# Recognising a DUF424 protein with a nanobody

A surface that mixes oily and charged groups poses a chemical problem: a partner must cover the nonpolar side chains while replacing the water it strips from the polar ones. The site studied here, on a DUF424 family protein from Infirmifilum, set aromatic and aliphatic residues beside a strand bearing arginine and lysine. All structures and effects on binding described here came from computational prediction, not from laboratory tests.

Target sequence, possibly one domain of the protein: MRRIAVKVHTSGQYTLLAMCDEDLLGKEVNHGRVRVKFTEGFFGDNLLDPDSPELDAMLARADSITAFGRTCVERLARTFPSVSEAMIEVGGIPHVQIFKVPFE

Starting nanobody: EVQLVESGGGLVQPGGSLRLSCTASGMNAIESTMGWYRQAPGNQRELAATISLFGFEIYADSVKGRFTISRDKNTVYLQMNSLKPEDTAVYYCHLRLRYRGGRIENYWGQGTQVTVSS

Backbone model:
């Protein structure tokens, strides 16, 4: 199973977990008329097995999650069942955002 | 109240450079995305570049490798290199805010003219 890159971003008490498949790091994809870059600055240099307890802890603590790649999205679907319905593709790459703080 | 202060436009020759800046204030949101959209005469407003609070960057394909967006907290910068006449437009700072509870608000600057001409 391929590894994933992860980074925890914090602003005040708000936490976002950024995650992408390892093979996306350093790459760009086009989606329509825009380009998306998969930088270490946003996705980090911490490579984890998708089944690691460290990832479990990060998922539990995050207020939001931004994920790119089949491995990441498949892992998130096991923890958050609605992921399969919320998933979209960006330049052919599976993508999901999860916000744990509900509207209203 | 939310305020956007833009600067940095002007007239430049083809191949030249400009740096735009935009500072946002007066908000109490948990996430924000800032950047620029541009509008040339006769065209619709289109994305140039955006950057999230945590540094996730999106660029229009048309500015391919020539523009670099960066951000320091509530100030965003657009470094525009190798400018072409096609980059001539009014550049509008854009701020998208997400509040606790998920409410979204969008704010626009007054616009800054960039003109690339001989």
């Amino acid at each position: 199973m391929r590894r994933i890159a992860v980074k925890v971003h914090t602003s005040g008490q708000y936490t976002l977990l950024a995650m992408c498949d390892e093979d996306l790091l350093g790459k760009e994809v086009n989606h329509g008329r825009v380009r998306v870059k998969f930088t270490e600055g946003f996705f980090g240099d911490n490579l984890l097995d998708p089944d690691s307890p460290e990832l479990d802890a990060m998922l539990a603590r995050a207020d939001s999650i931004t994920a790119f790649g089949r491995t990441c999205v498949e892992r998130l679907a096991r923890t958050f069942p609605s992921v399969s319905e919320a998933m979209i593709e960006v330049g052919g790459i599976p993508h999901v955002q999860i916000f744990k703080v509900p509207f209203e | 109240e939310v305020q956007l202060v833009e600067s940095g436009g002007g007239l430049v020759q083809p191949g030249g450079s400009l740096r735009l800046s935009c500072t946002a204030s007066g908000m109490n949101a948990i996430e924000s995305t800032m950047g620029w959209y541009r509008q040339a005469p006769g065209n619709q407003r289109e994305l140039a570049a955006t950057i999230s609070l945590f540094g996730f960057e999106i660029y229009a394909d048309s500015v391919k490798g020539r523009f670099t967006i960066s951000r320091d907290k509530n100030t965003v910068y657009l470094q525009m290199n190798s400018l072409k006449p096609e980059d001539t437009a009014v550049y509008y700072c854009h701020l998208r805010l997400r509040y606790r509870g998920g409410r979204i608000e969008n704010y626009w600057g007054q616009g800054t003219q960039v003109t690339v001409s001989s």

Residues are numbered sequentially along each chain, not by an antibody convention. Every mutation was made in the nanobody, starting from the running best.

## Trial 1: F54→S and Y59→F

As a variant of the running best, the design with F54→S and Y59→F was predicted to be a much weaker binder. In CDR2, F54 had rested against target H9, T10, S11, Y14, L16 and F42, while Y59 lay against target K37 and shared a backbone hydrogen bond with target R35. The variant could not be placed reliably. Losing a whole ring seemed costlier than losing a hydroxyl, but the two mutations were not separated.

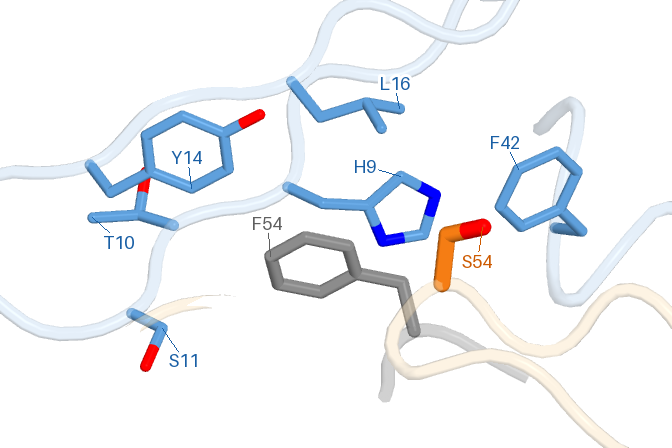
F54→S, laid onto the earlier design's pose, with the old side chain gray, the new one orange and target H9, T10, S11, Y14, L16 and F42 blue. Only one of the repeated predictions is pictured each time, with dashes for its possible hydrogen bonds; the text counts only contacts that most of the models share.

## Trial 2: R100→I

With R100→I applied, predicted binding was greatly reduced. This CDR3 arginine had only grazed target V101, yet no dependable pose emerged without it. So faint a contact did not explain the loss.

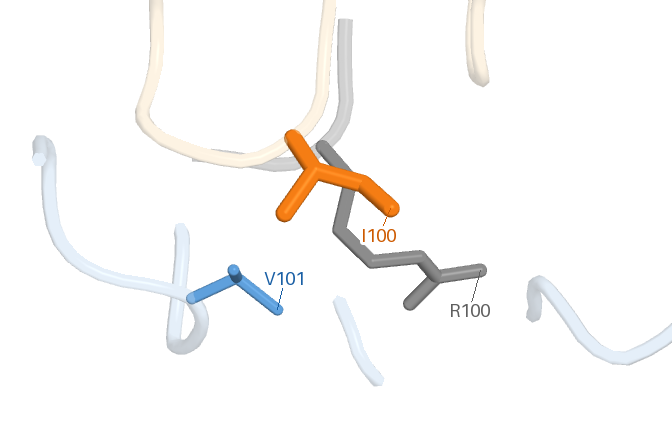
R100→I, laid onto the earlier design's pose, beside target V101.

## Trial 3: F54→M

F54→M greatly weakened modelled binding, leaving the nanobody's placement uncertain. Methionine is hydrophobic and fairly large, but flexible. The patch around target Y14, L16 and F42 probably needed the flat, rigid face of a ring.

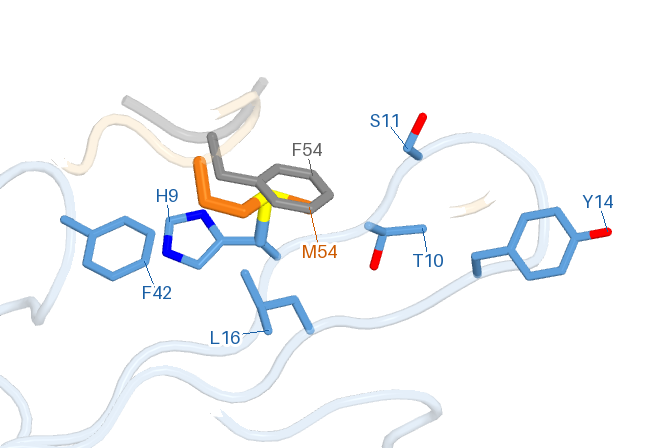
F54→M among target H9, T10, S11, Y14, L16 and F42.

## Trial 4: F56→I

The F56→I variant was computed to be a far weaker binder. This CDR2 phenylalanine had nestled among target V36, F42, F43 and F68, and isoleucine gave no trustworthy complex. A shorter, branched side chain presumably could not match the ring's fit against this largely aromatic cluster.

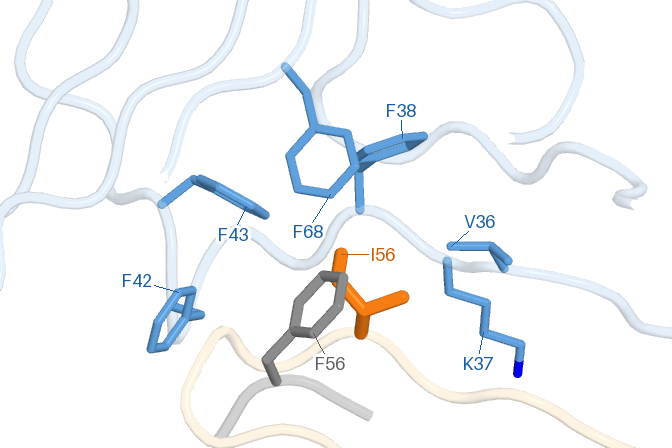
F56→I with target V36, K37, F38, F42, F43 and F68.

## Trial 5: Y59→Q

With Y59→Q applied, predicted binding was enhanced. Glutamine kept the backbone bond to target R35 and traded tyrosine's contact with target K37 for a further hydrogen bond to R35. Nearby, binder D61 shifted its packing from target R33 to R35, and binder L47 lost touch with target V34. A slimmer polar group apparently suited this basic strand better than a ring. The variant became the running best.

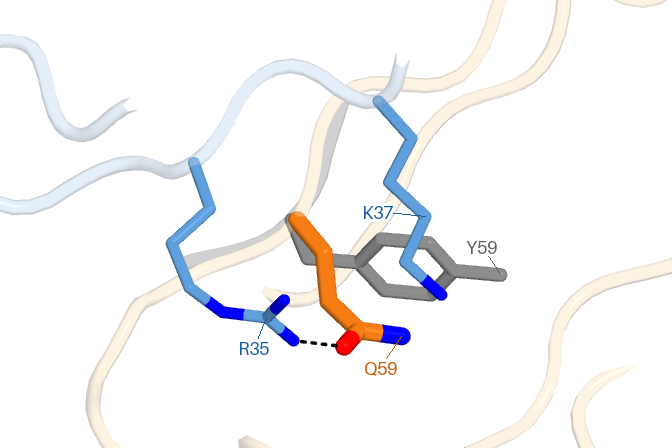
Y59→Q beside target R35 and K37.

## Trial 6: L53→N

L53→N left computed binding essentially unchanged. Both leucine and asparagine merely brushed target S11, suggesting that this CDR2 side chain lay at the margin of the interface, where polarity mattered little. The mutation was not kept.

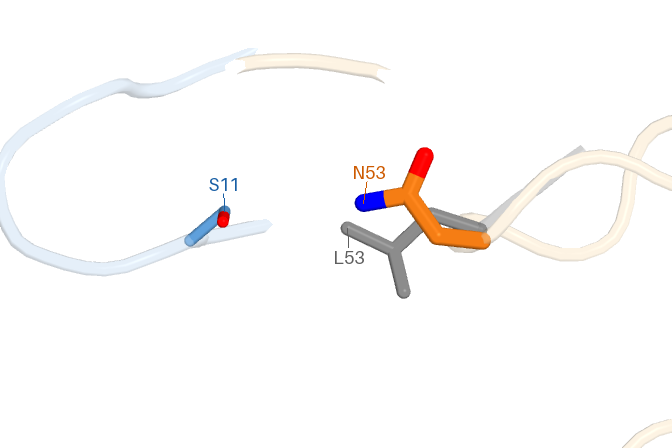
L53→N near target S11.

## Trial 7: E31→W

As a variant of the running best, E31→W was a weaker binder in the prediction. The CDR1 glutamate had both touched and hydrogen-bonded to target Y14. Tryptophan lay against target L16 and F42 instead, and binder F54 lost its contact with Y14. The new hydrophobic contacts, on residues that F54 already covered, seemingly failed to repay the lost polar bond.

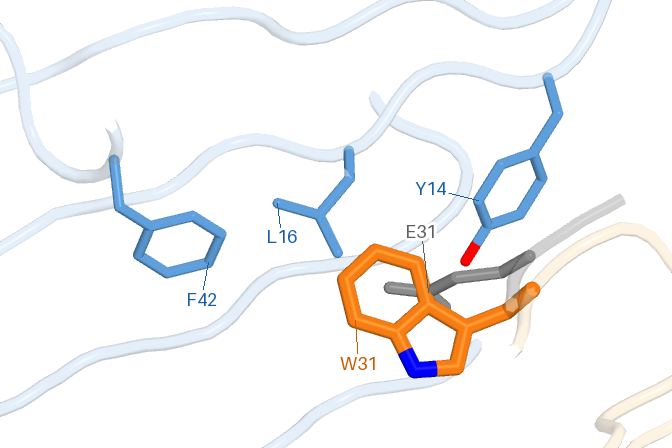
E31→W with target Y14, L16 and F42.

## Trial 8: Q59→D and G101→S

With Q59→D and G101→S applied, binding was expected to be enhanced. Aspartate retained the backbone bond to target R35 and formed salt bridges with R35 and K37. In CDR3, binder G101 had skimmed target V101, whereas serine made no lasting contact.

Binder E31 also gained a hydrogen bond to target S64, and binder L47 returned to target V34, although binder K64 came close to the like-charged R35. Charge pairing was a plausible source of the gain, but neither mutation was isolated. Both were carried forward.

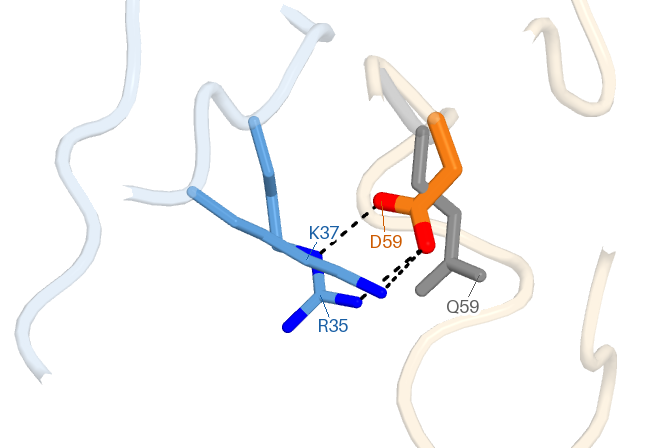
Q59→D beside target R35 and K37.

## Trial 9: I58→P

I58→P sharply weakened predicted binding, and no reliable pose was found. The CDR2 isoleucine had leaned on target V34, just beside the backbone bond between binder D59 and target R35. Proline lacks an amide hydrogen and restricts the main chain, so it may have distorted this pairing as well as altering the packing.

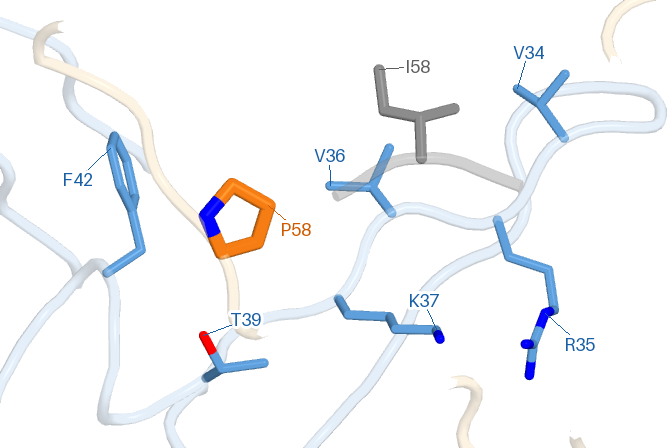
I58→P, laid onto the earlier design's pose, with target V34, R35, V36, K37, T39 and F42.

## Trial 10: F54→V and I58→S

The design carrying F54→V and I58→S was modelled as a far weaker binder, with no well-defined placement. Valine removed the ring from the patch around target L16 and F42, and serine removed the nonpolar partner of target V34. Either could have been responsible.

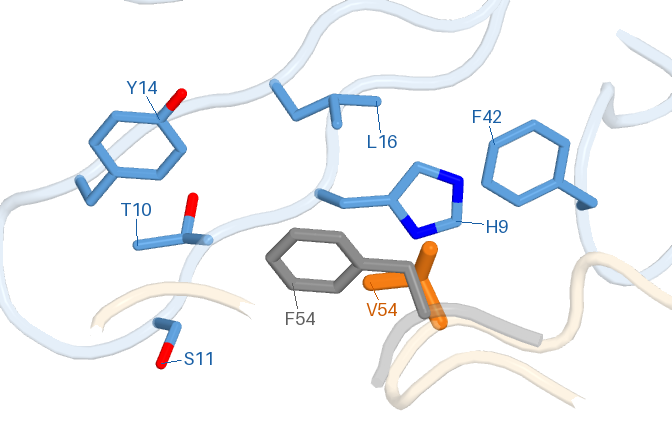
F54→V among target H9, T10, S11, Y14, L16 and F42.

## Trial 11: F54→R

With F54→R applied, computed binding was greatly reduced and the pose became uncertain. The target residues that had surrounded the ring included no acid to compensate arginine's charge. Like methionine, a long flexible chain seemed a poor substitute for phenylalanine.

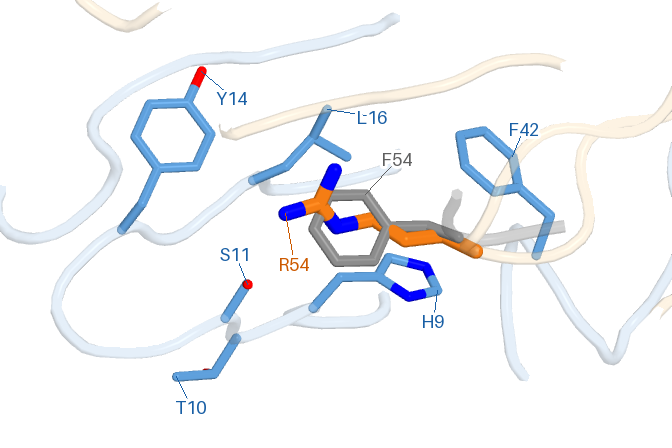
F54→R among target H9, T10, S11, Y14, L16 and F42.

## Trial 12: F56→N

F56→N weakened predicted binding. Asparagine still met target F42 but lost V36, F43 and F68, probably because it was too short to span the cluster. The penalty was milder than that of isoleucine on the starting design. The backgrounds differed, but hydrophobicity alone evidently could not replace the ring.

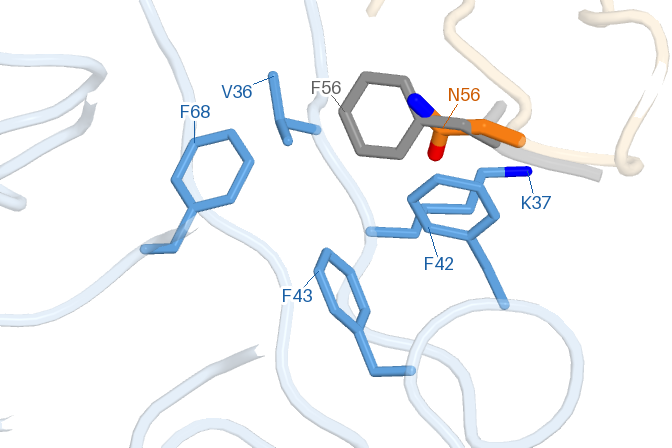
F56→N with target V36, K37, F42, F43 and F68.

## Trial 13: D59→Y

As a variant of the running best, D59→Y was expected to be a weaker binder. The restored tyrosine kept the backbone bond to target R35 but gave up the salt bridges to R35 and K37. Binder E57 also lost a salt bridge to K37, and hydrogen bonds from binder E31 to target S64 and binder D61 to target N30 disappeared. The bulky ring may have unsettled the surrounding polar network.

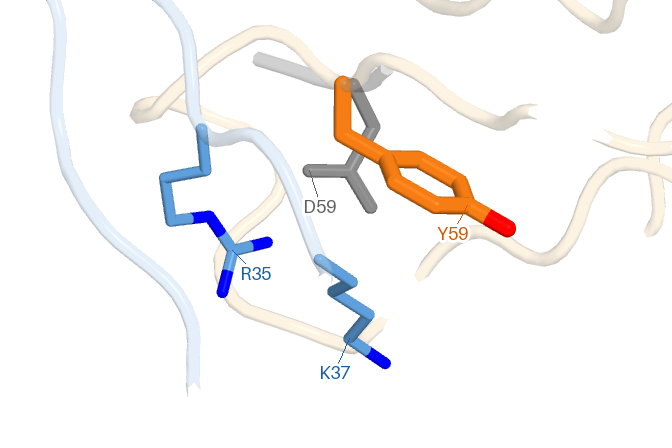
D59→Y beside target R35 and K37.

## Trial 14: S52→R

With S52→R applied, modelled binding fell steeply. The small CDR2 serine had only lightly touched target F42, and the arginine variant had no credible pose. That light contact may have concealed a tight space, unable to house a long, charged side chain.

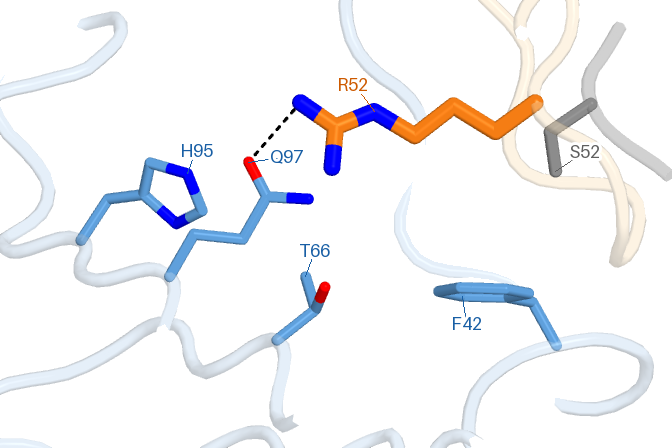
S52→R with target F42, T66, H95 and Q97.

## Trial 15: S52→F

S52→F greatly weakened computed binding. The new ring made no persistent contact with the target, even with F42, which serine had grazed. Binder E31 lost its hydrogen bond to target S64, and binder D61 came away from target R35. Since an aromatic and a charged replacement both fared badly, size was the likeliest common cause.

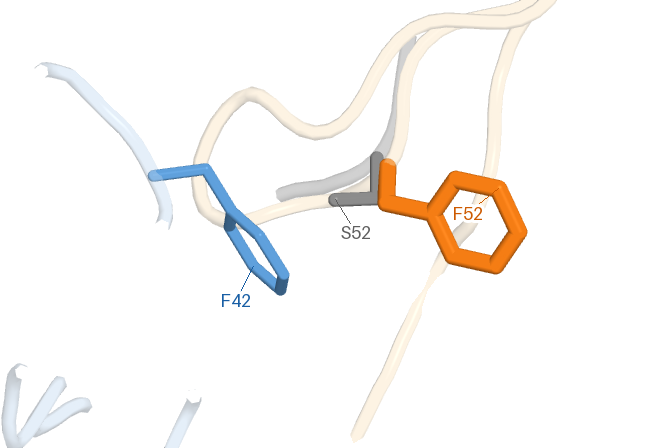
S52→F near target F42.

## Trial 16: L53→G

The L53→G variant was predicted to be about as effective a binder as the running best. The faint contact with target S11 vanished, while binder E57 gained packing against target K37. As with asparagine, the result suggested that leucine contributed little. The running best was unchanged.

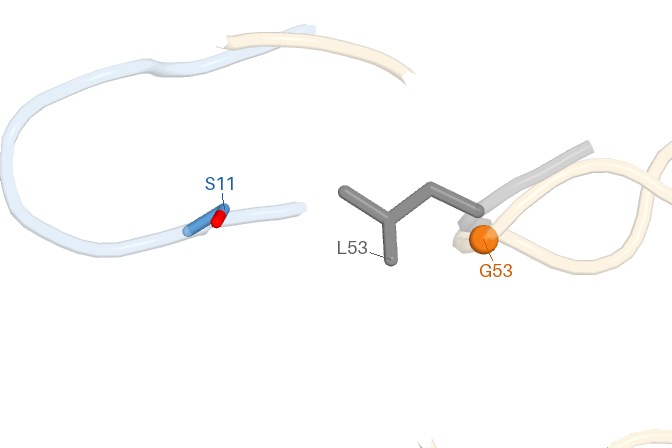
L53→G near target S11.

## Trial 17: I30→V

With I30→V applied, predicted binding was enhanced. Valine sat against target Y14 in place of the CDR1 isoleucine, and binder F54 no longer touched that tyrosine. Removing one carbon may have eased the fit, but the contacts offered no clear explanation. This variant became the running best.

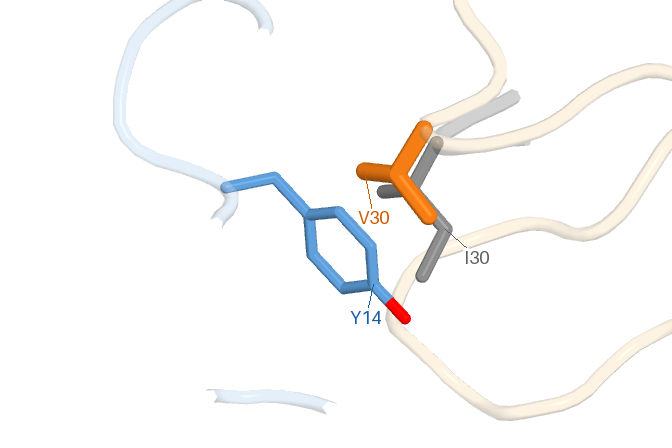
I30→V against target Y14.

## Trial 18: R100→P

R100→P weakened modelled binding. In the running best, this arginine lay along target Y14 and P102 and formed a salt bridge with target D63, a fuller role than it had at the start. Proline kept only a glancing contact with P102. Like isoleucine, it lacked arginine's reach and charge, and it may also have constrained CDR3.

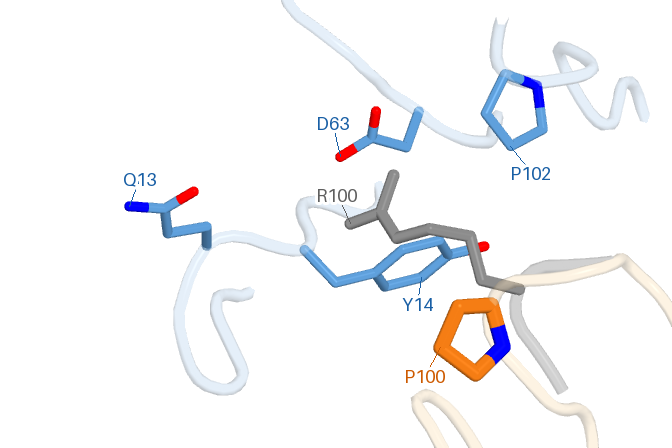
R100→P with target Q13, Y14, D63 and P102.

## Trial 19: D59→T

As a variant of the running best, D59→T was computed to be a roughly equal binder. Threonine preserved the backbone bond to target R35 but formed neither salt bridge. Binder E57 also lost its bridge to target K37, and binder L47 its contact with target V34. Negative charge at position 59 therefore appeared dispensable, and a compact polar side chain may have been enough. Aspartate was retained.

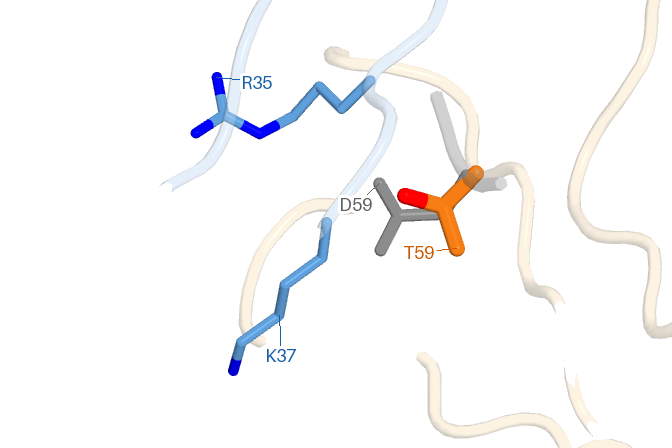
D59→T beside target R35 and K37.

## What the target wants from a binder

The best design overall came from trial 17 and differed from the start by I30→V, Y59→D and G101→S. It had a confidently modelled interface and was predicted to bind far better than the starting nanobody.

Final nanobody: EVQLVESGGGLVQPGGSLRLSCTASGMNAVESTMGWYRQAPGNQRELAATISLFGFEIDADSVKGRFTISRDKNTVYLQMNSLKPEDTAVYYCHLRLRYRSGRIENYWGQGTQVTVSS

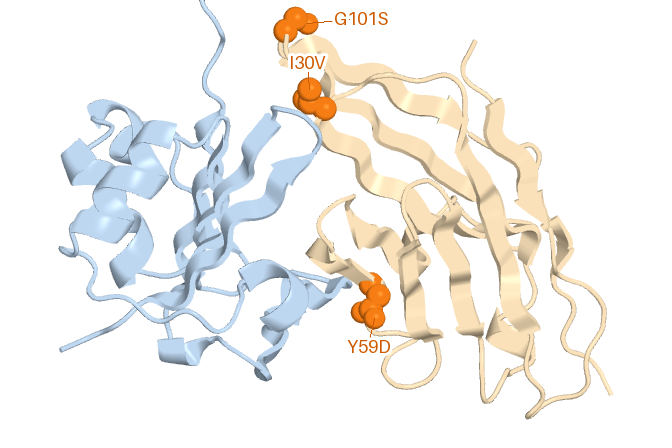
The whole final complex, with the target pale blue, the binder pale orange and the side chains that differ from the start as orange spheres.

The predictions favored two aromatic anchors in CDR2: F54 against target H9, T10, S11, L16 and F42, and F56 against target V36, F42, F43 and F68. Beside them, binder I58 and L47 covered target V34, and the backbones of binder D59 and D61 bonded to target R35 and R33. Position 59 did best with a compact polar residue, aspartate or threonine.

Around target Y14, the predictions favored a small aliphatic valine at binder position 30, a hydrogen-bonding glutamate at 31, and an arginine at 100 long enough to reach target D63. Position 53 tolerated both asparagine and glycine, and the contribution of binder S101 remained unresolved.

The predictions argued against nonaromatic replacements for either anchor, bulk at binder position 52, tryptophan at 31, proline at 58, tyrosine at 59 and loss of the arginine at 100.